Client: My target is an archaeal protein containing the N-terminal domain of the transcription regulator TrmB. The site spans strands, loops and neighbouring helices.

Target: MVEPQKILSGEATCRDIVKCMYRLSDFELAIYRKLVKQGPLRADDLAPVLKRDRSTVYRALQKLVAAGLAFRDTKSIERGGYYHVYAAVEPAQLKAKLHKCADDWFENMNGAIDDFDLA

Starting nanobody, numbered sequentially along the chain: QVQLVESGGGLVQAGGSLRLSCAASGFTSDIIAIRWYRQAPGKEREWVAAIFSSDSSTYYADSVKGRFTISRDNAKNTVYLQMNSLKPEDTAVYYCNVYYFDSSGRFRNYWGQGTQVTVSA

In silico complex, binder last:
């Protein structure tokens, strides 16, 4: 977890801010970057490249989808069945989400300050 | 025998257009998607565009969206990348990639040899 003092000091990188705002591990951020660079991929495509089991990759993808950093598309197979591909939310859209996250964090901190009772 | 034949690369001035072709033959199992990647000197290979066989859905990297169009010729099992409004930063070797299931049920990738695209200022 990136410490708030690092963010406030201005030493934090964009990577640190994303991890703090979305509570992402280095592994989850690596998956996001892979989707940006490699395009839509299945969990089964990612697992060998990242040298992790499929269930671990799948859980990280679910976290990215829940955070709005990725989305899932379902594709049919002509002979029957389905598979899912995951695609990254475009970096421009990510920037907009980061601004909103920063605004929300500021409002929550101000609210906590306002509720603090010194009397 | 599996073959990928890429064509259409070349030298073009900025603002110009090129159309790349990728003809796939010899695949005995389902092709899932045909994709384009590119690699500039000293950089990682990066994804450019994809078209999926099941629904013809298309996907684009942010850097080429609105300028490049991927399409498929159903009769020829050929995929095209129409590249418009080319910029010097589009200079790269462009690779076709076929993503497919083989007869044993394993997913596989087959890479083309690449075609050079050079965009002069």

Consultant: Every structure and binding outcome we discuss is computed, not measured. Mutations always refer to the binder.

Client: S103 in CDR3 has no stable target contact. Would S103->E bind weaker or stronger?

Consultant: Probably neither; the predictions are roughly equal. Glutamate finds no lasting partner either.

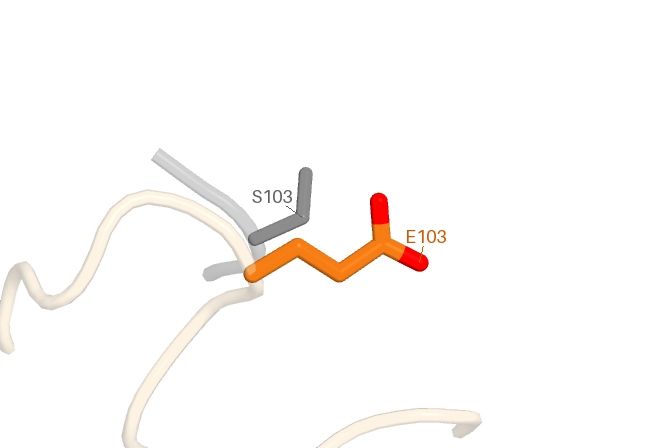
S103->E, with no target residue near enough to draw; close-ups show old side chains gray, new ones orange and target residues blue. Here and below, any dashes link polar atoms that lie close in one sampled model; the description keeps to bonds found in a majority of the models.

Client: F107 in CDR3 rests against target R42. Is F107->Y a help, a hindrance, or neither?

Consultant: A predicted hindrance. No reliable binding arrangement emerges, so contacts cannot explain the hydroxyl's cost.

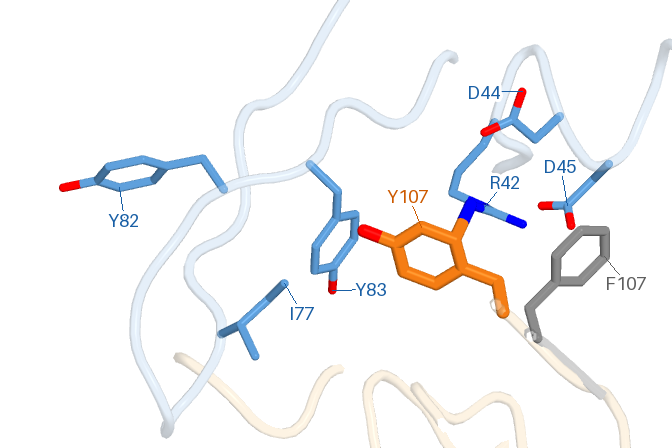
F107->Y with target R42, D45 and Y83.

Client: D30 in CDR1 forms a salt bridge with target R79. What would you anticipate from D30->W?

Consultant: A predicted decline. The binder's placement becomes uncertain, perhaps because a bulky, neutral ring replaces arginine's charge partner.

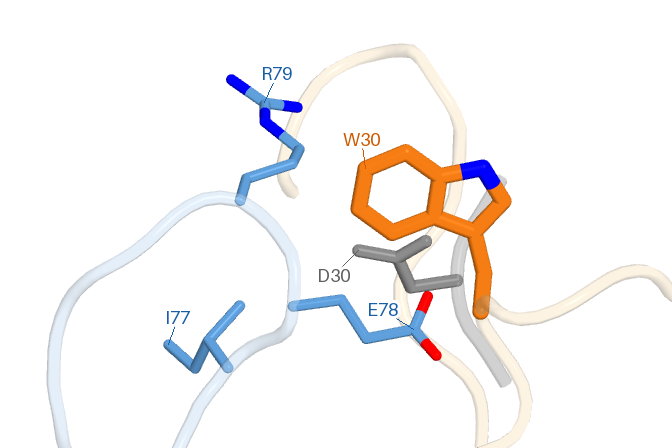
D30->W with target I77, E78 and R79.

Client: F101 in CDR3 touches target I77. Weaker or stronger with F101->Y?

Consultant: Stronger, the predictions suggest, so this becomes the parent for subsequent variants. Tyrosine keeps that contact and adds a backbone hydrogen bond to target R79, possibly by repositioning the loop.

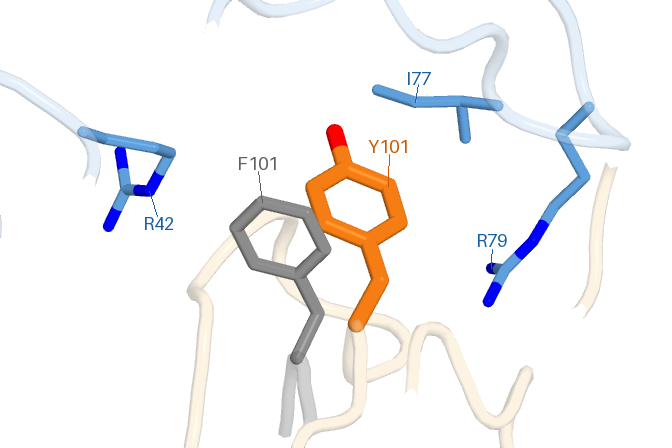
F101->Y with target R42, I77 and R79.

Client: Y99 in CDR3 hydrogen-bonds to target R42 and D45, while binder F107 now touches target R42 and Y83. Your verdict on Y99->K + F107->Q?

Consultant: A major predicted hindrance, with no dependable placement. Losing both rings may strip support around target R42, but their effects are inseparable here.

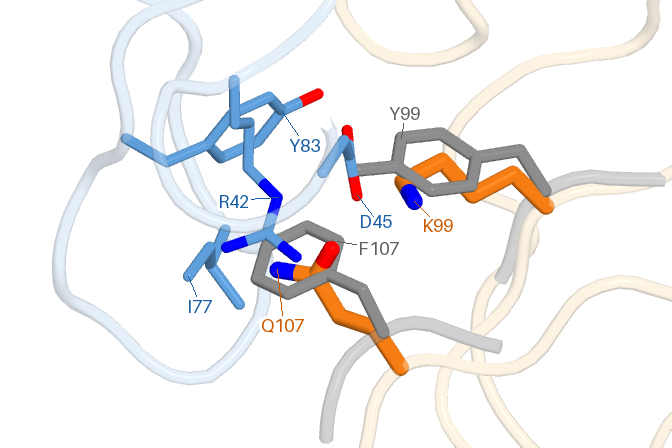
Y99->K + F107->Q overlaid on the parent's pose, with target R42, D45 and Y83.

Client: Binder Y101 touches target I77 and bonds through its backbone to R79. What do you expect from Y101->L?

Consultant: A predicted improvement, and the new parent. Leucine keeps both interactions, so a ring seems unnecessary. It may fit the nonpolar isoleucine better, though the contacts alone don't explain the gain.

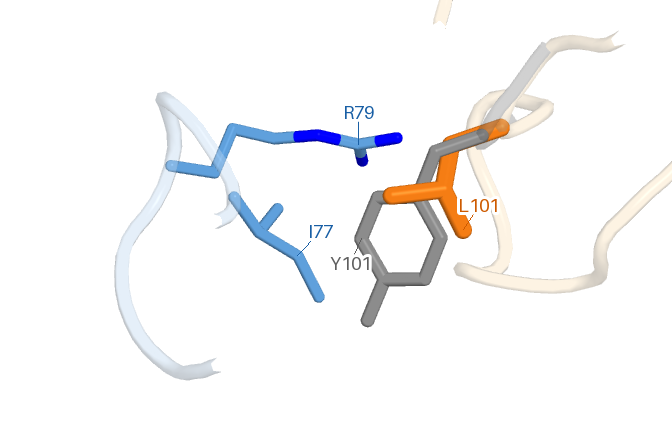
Y101->L with target I77 and R79.

Client: Binder Y99 hydrogen-bonds to target R42 and D45, also leaning on the latter. Would Y99->E bind weaker or stronger?

Consultant: Roughly equal, as modelled, so tyrosine stays. Glutamate forms a salt bridge with target R42 but sits near negative D45. Binder R35 gains a hydrogen bond to target P40's backbone, while binder L101 loses its bond to target R79. These changes plausibly cancel.

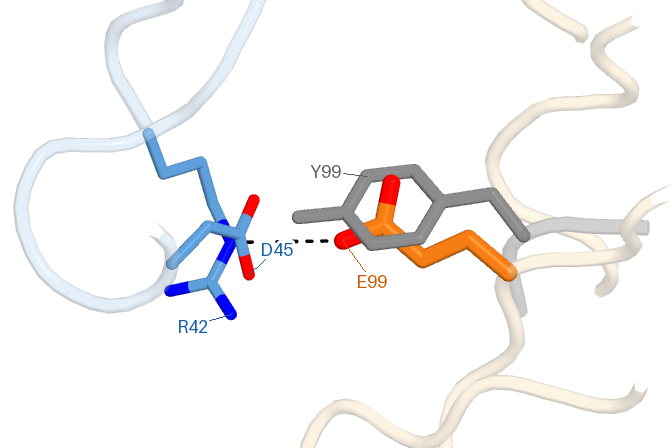
Y99->E with target R42 and D45.

Client: F52 in CDR2 lies against target P40, K75 and V85. Does F52->E help or hinder?

Consultant: It greatly hinders predicted binding. Glutamate touches target K75 and hydrogen-bonds to Y83, but leaves P40 and V85. Binder Y59 also loses packing against target D73 and K75. A charge probably suits this largely nonpolar patch poorly.

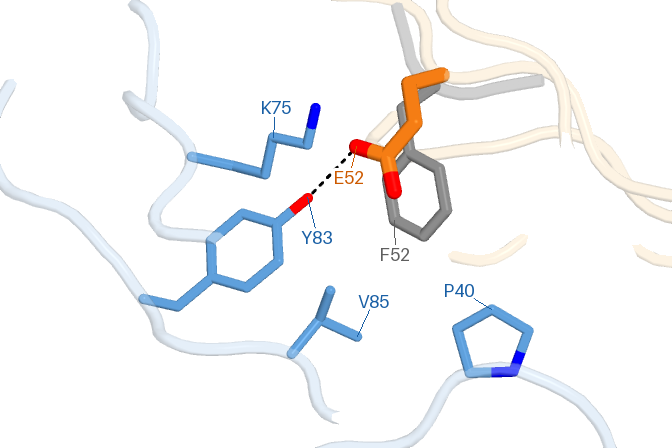
F52->E with target P40, K75, Y83 and V85.

Client: In CDR3, D102's backbone bonds to target R79, and F107 touches target R42 and Y83. What would you anticipate from D102->N + F107->Y?

Consultant: A computed decline. Asparagine keeps the backbone bond, while tyrosine touches only target R42. That fits the earlier F107->Y result, although removing the negative charge could contribute.

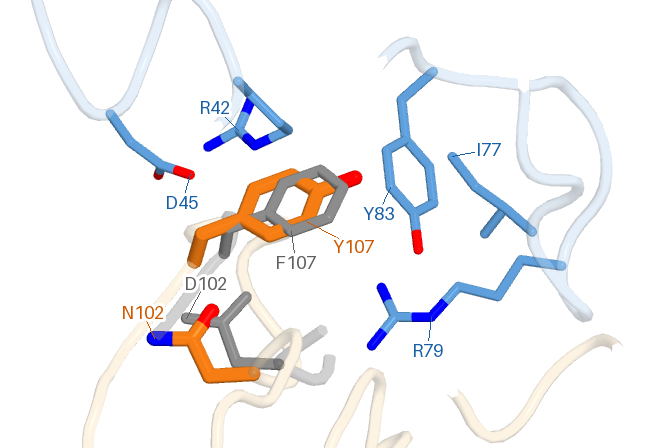
D102->N + F107->Y with target R42, R79 and Y83.

Client: Would F107->Q alone, replacing the ring against target R42 and Y83, bind weaker or stronger?

Consultant: Far weaker, by prediction. Glutamine retains only target R42, and R79 loses its salt bridge with binder D30 and its backbone bonds with binder L101 and D102. The ring may brace the surrounding loops.

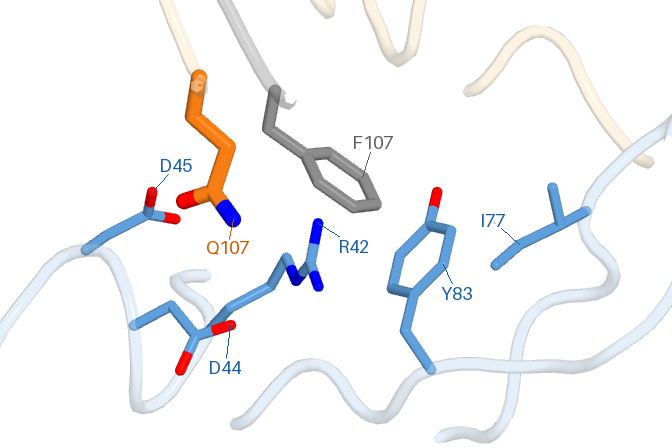
F107->Q with target R42, D45 and Y83.

Client: I32 in CDR1 touches target Y83, and binder F52 covers target P40, K75 and V85. Your verdict on I32->L + F52->Y?

Consultant: A predicted help, and both enter the parent. Leucine still meets target Y83, while tyrosine keeps target K75 and V85 and trades P40 for Y83. Joint packing around that target ring may be the benefit, but neither mutation earns separate credit.

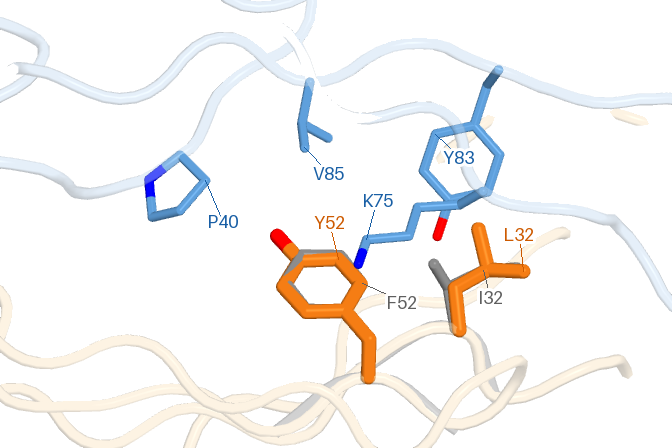
I32->L + F52->Y with target P40, K75, Y83 and V85.

Client: G105 in CDR3 just grazes target R79. What do you expect from G105->W?

Consultant: Essentially no predicted change, so glycine stays. Tryptophan lies against target I77 and R79, but losing glycine's backbone freedom may offset the added contact.

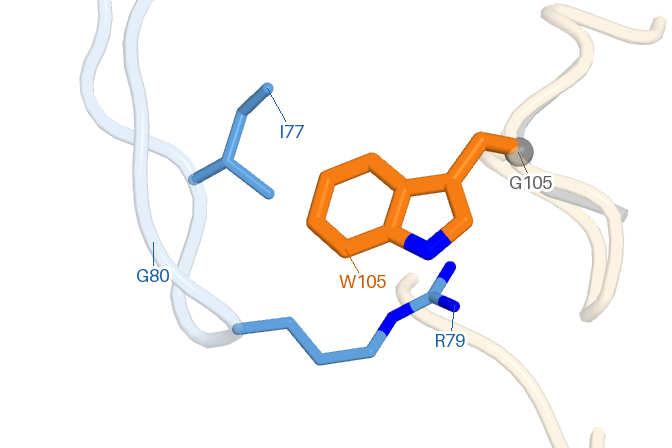
G105->W with target I77, R79 and G80.

Client: Binder L32 meets target Y83, and binder Y52 covers target K75, Y83 and V85. Weaker or stronger with L32->V + Y52->N?

Consultant: Far weaker is the prediction, with no convincing binding arrangement. Shrinking both side chains may leave this strand surface poorly covered.

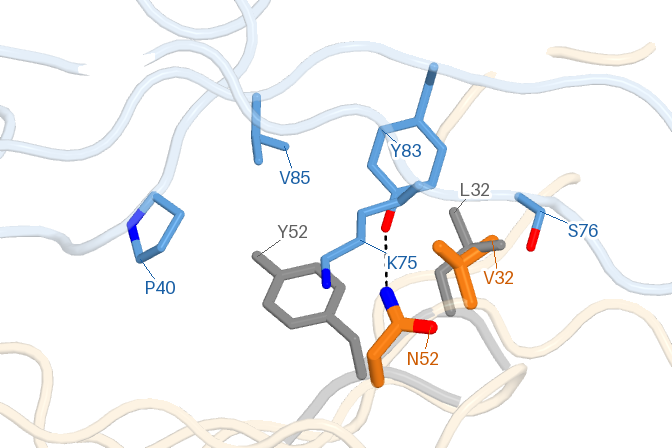
L32->V + Y52->N with target K75, Y83 and V85.

Client: Is Y52->L, replacing the ring over target K75, Y83 and V85, a help or a hindrance?

Consultant: A large predicted hindrance, and the binder cannot be placed reliably. Hydrophobicity alone seems insufficient; branched leucine probably cannot replace a broad, flat ring.

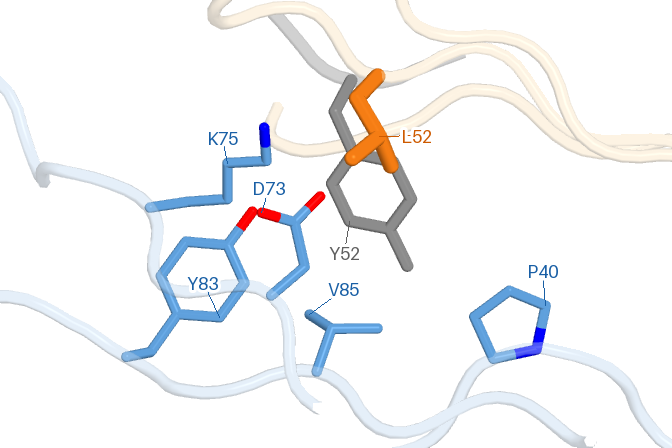
Y52->L with target K75, Y83 and V85.

Client: Binder D30 touches target R79 and forms a salt bridge with it, near negative E78. What would you anticipate from D30->E?

Consultant: Essentially no computed change, so aspartate stays. Glutamate loses the salt bridge but touches target I77 and E78 and hydrogen-bonds to the backbones of E78 and R79. The like charges remain close, and the exchange appears even.

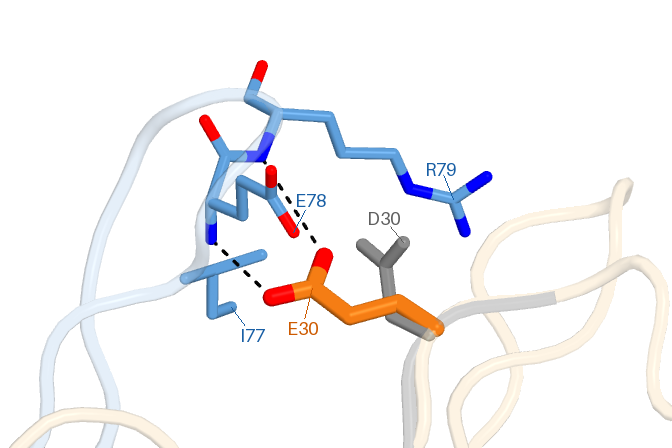
D30->E with target I77, E78 and R79.

Client: Binder S103 now brushes target R79. Would S103->W bind weaker or stronger?

Consultant: Probably neither, as modelled, and serine stays. Even tryptophan only skims that arginine, suggesting a peripheral position.

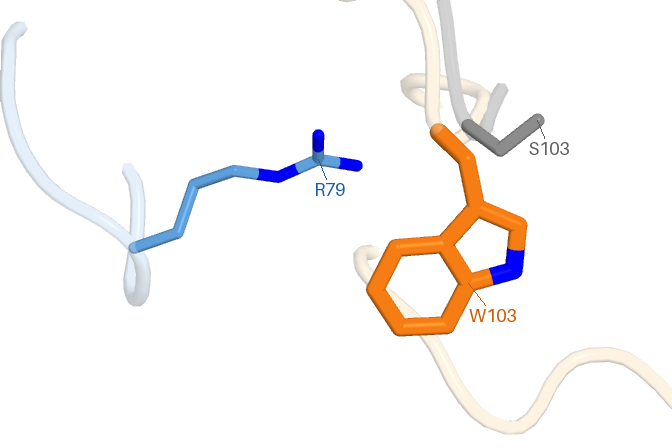
S103->W with target R79.

Client: S57 in CDR2 hydrogen-bonds to target K75, and binder F107 touches target R42 and Y83. Your verdict on S57->G + F107->V?

Consultant: A severe predicted hindrance. Glycine loses the bond, valine reaches only target R42, and binder L101 stops packing against target R79. Either mutation could be responsible.

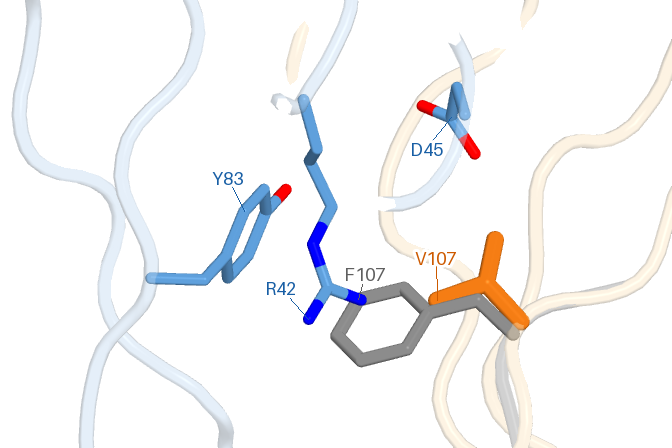
F107->V with target R42, D45 and Y83.

Client: What do you expect from F107->E, replacing that same ring against target R42 and Y83?

Consultant: A steep predicted decline. Glutamate touches target R42 and forms a salt bridge with it, but loses Y83 and sits near negative D45. Binder Y59 loses target F71, while binder L101's packing and D102's backbone bond to target R79 disappear. Charge pairing apparently cannot replace the ring's fit.

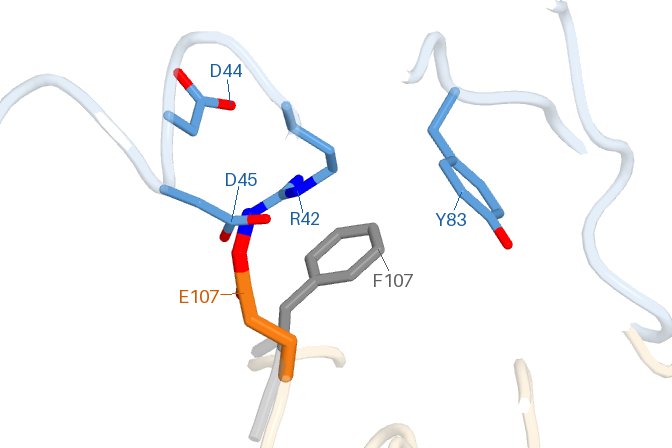
F107->E with target R42, D44, D45 and Y83.

Client: Binder Y52 covers target K75, Y83 and V85. Weaker or stronger with Y52->N alone?

Consultant: Far weaker, by prediction, even without L32->V. Asparagine touches target K75 and hydrogen-bonds to Y83 but loses V85. Binder L32 gains target I77, yet binder D55 and Y59 lose packing against target K75 and F71, respectively. Again, a polar contact seems a poor substitute for aromatic coverage.

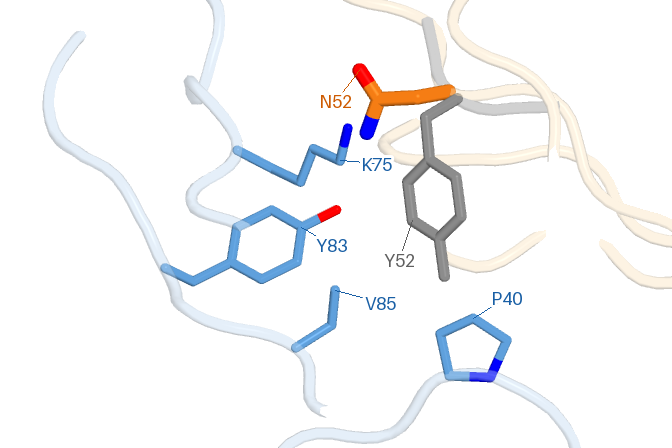
Y52->N with target P40, K75, Y83 and V85.

Client: Which design comes out best overall?

Consultant: The one carrying I32->L + F52->Y + F101->L. It is predicted to bind far better than the start, with a confidently modelled interface.

Its sequence: QVQLVESGGGLVQAGGSLRLSCAASGFTSDILAIRWYRQAPGKEREWVAAIYSSDSSTYYADSVKGRFTISRDNAKNTVYLQMNSLKPEDTAVYYCNVYYLDSSGRFRNYWGQGTQVTVSA

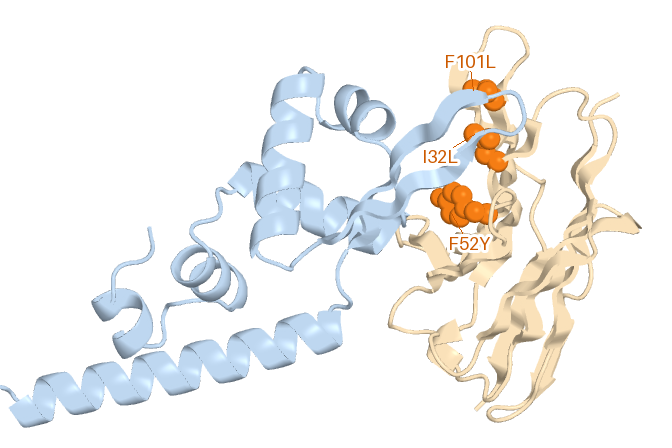
The final complex, with the target pale blue, the binder pale orange and side chains differing from the start as orange spheres.

Client: What does this target want from a binder?

Consultant: The predictions chiefly favor aromatic rings at binder positions 52 and 107: tyrosine or phenylalanine at 52, over target K75 and V85, and phenylalanine at 107, against target R42 and Y83. They also favor leucine at 101, against target I77 and R79. Leucine at 32 fits beside target Y83, though its benefit is not isolated.

Binder position 30 accepts either acidic residue near target R79, 99 accepts tyrosine or glutamate, and the mutations at 103 and 105 gain nothing. Other modelled support is not tested individually: binder Y37 and W47 meet the target around Q38, binder D55, S57 and Y59 surround target K75, and binder E46 and K65 pair with target K37 and E90, respectively.

The predictions argue against tryptophan at 30, tyrosine at 107 and, above all, trading the rings at 52 or 107 for smaller or charged side chains, even when a new hydrogen bond or salt bridge results.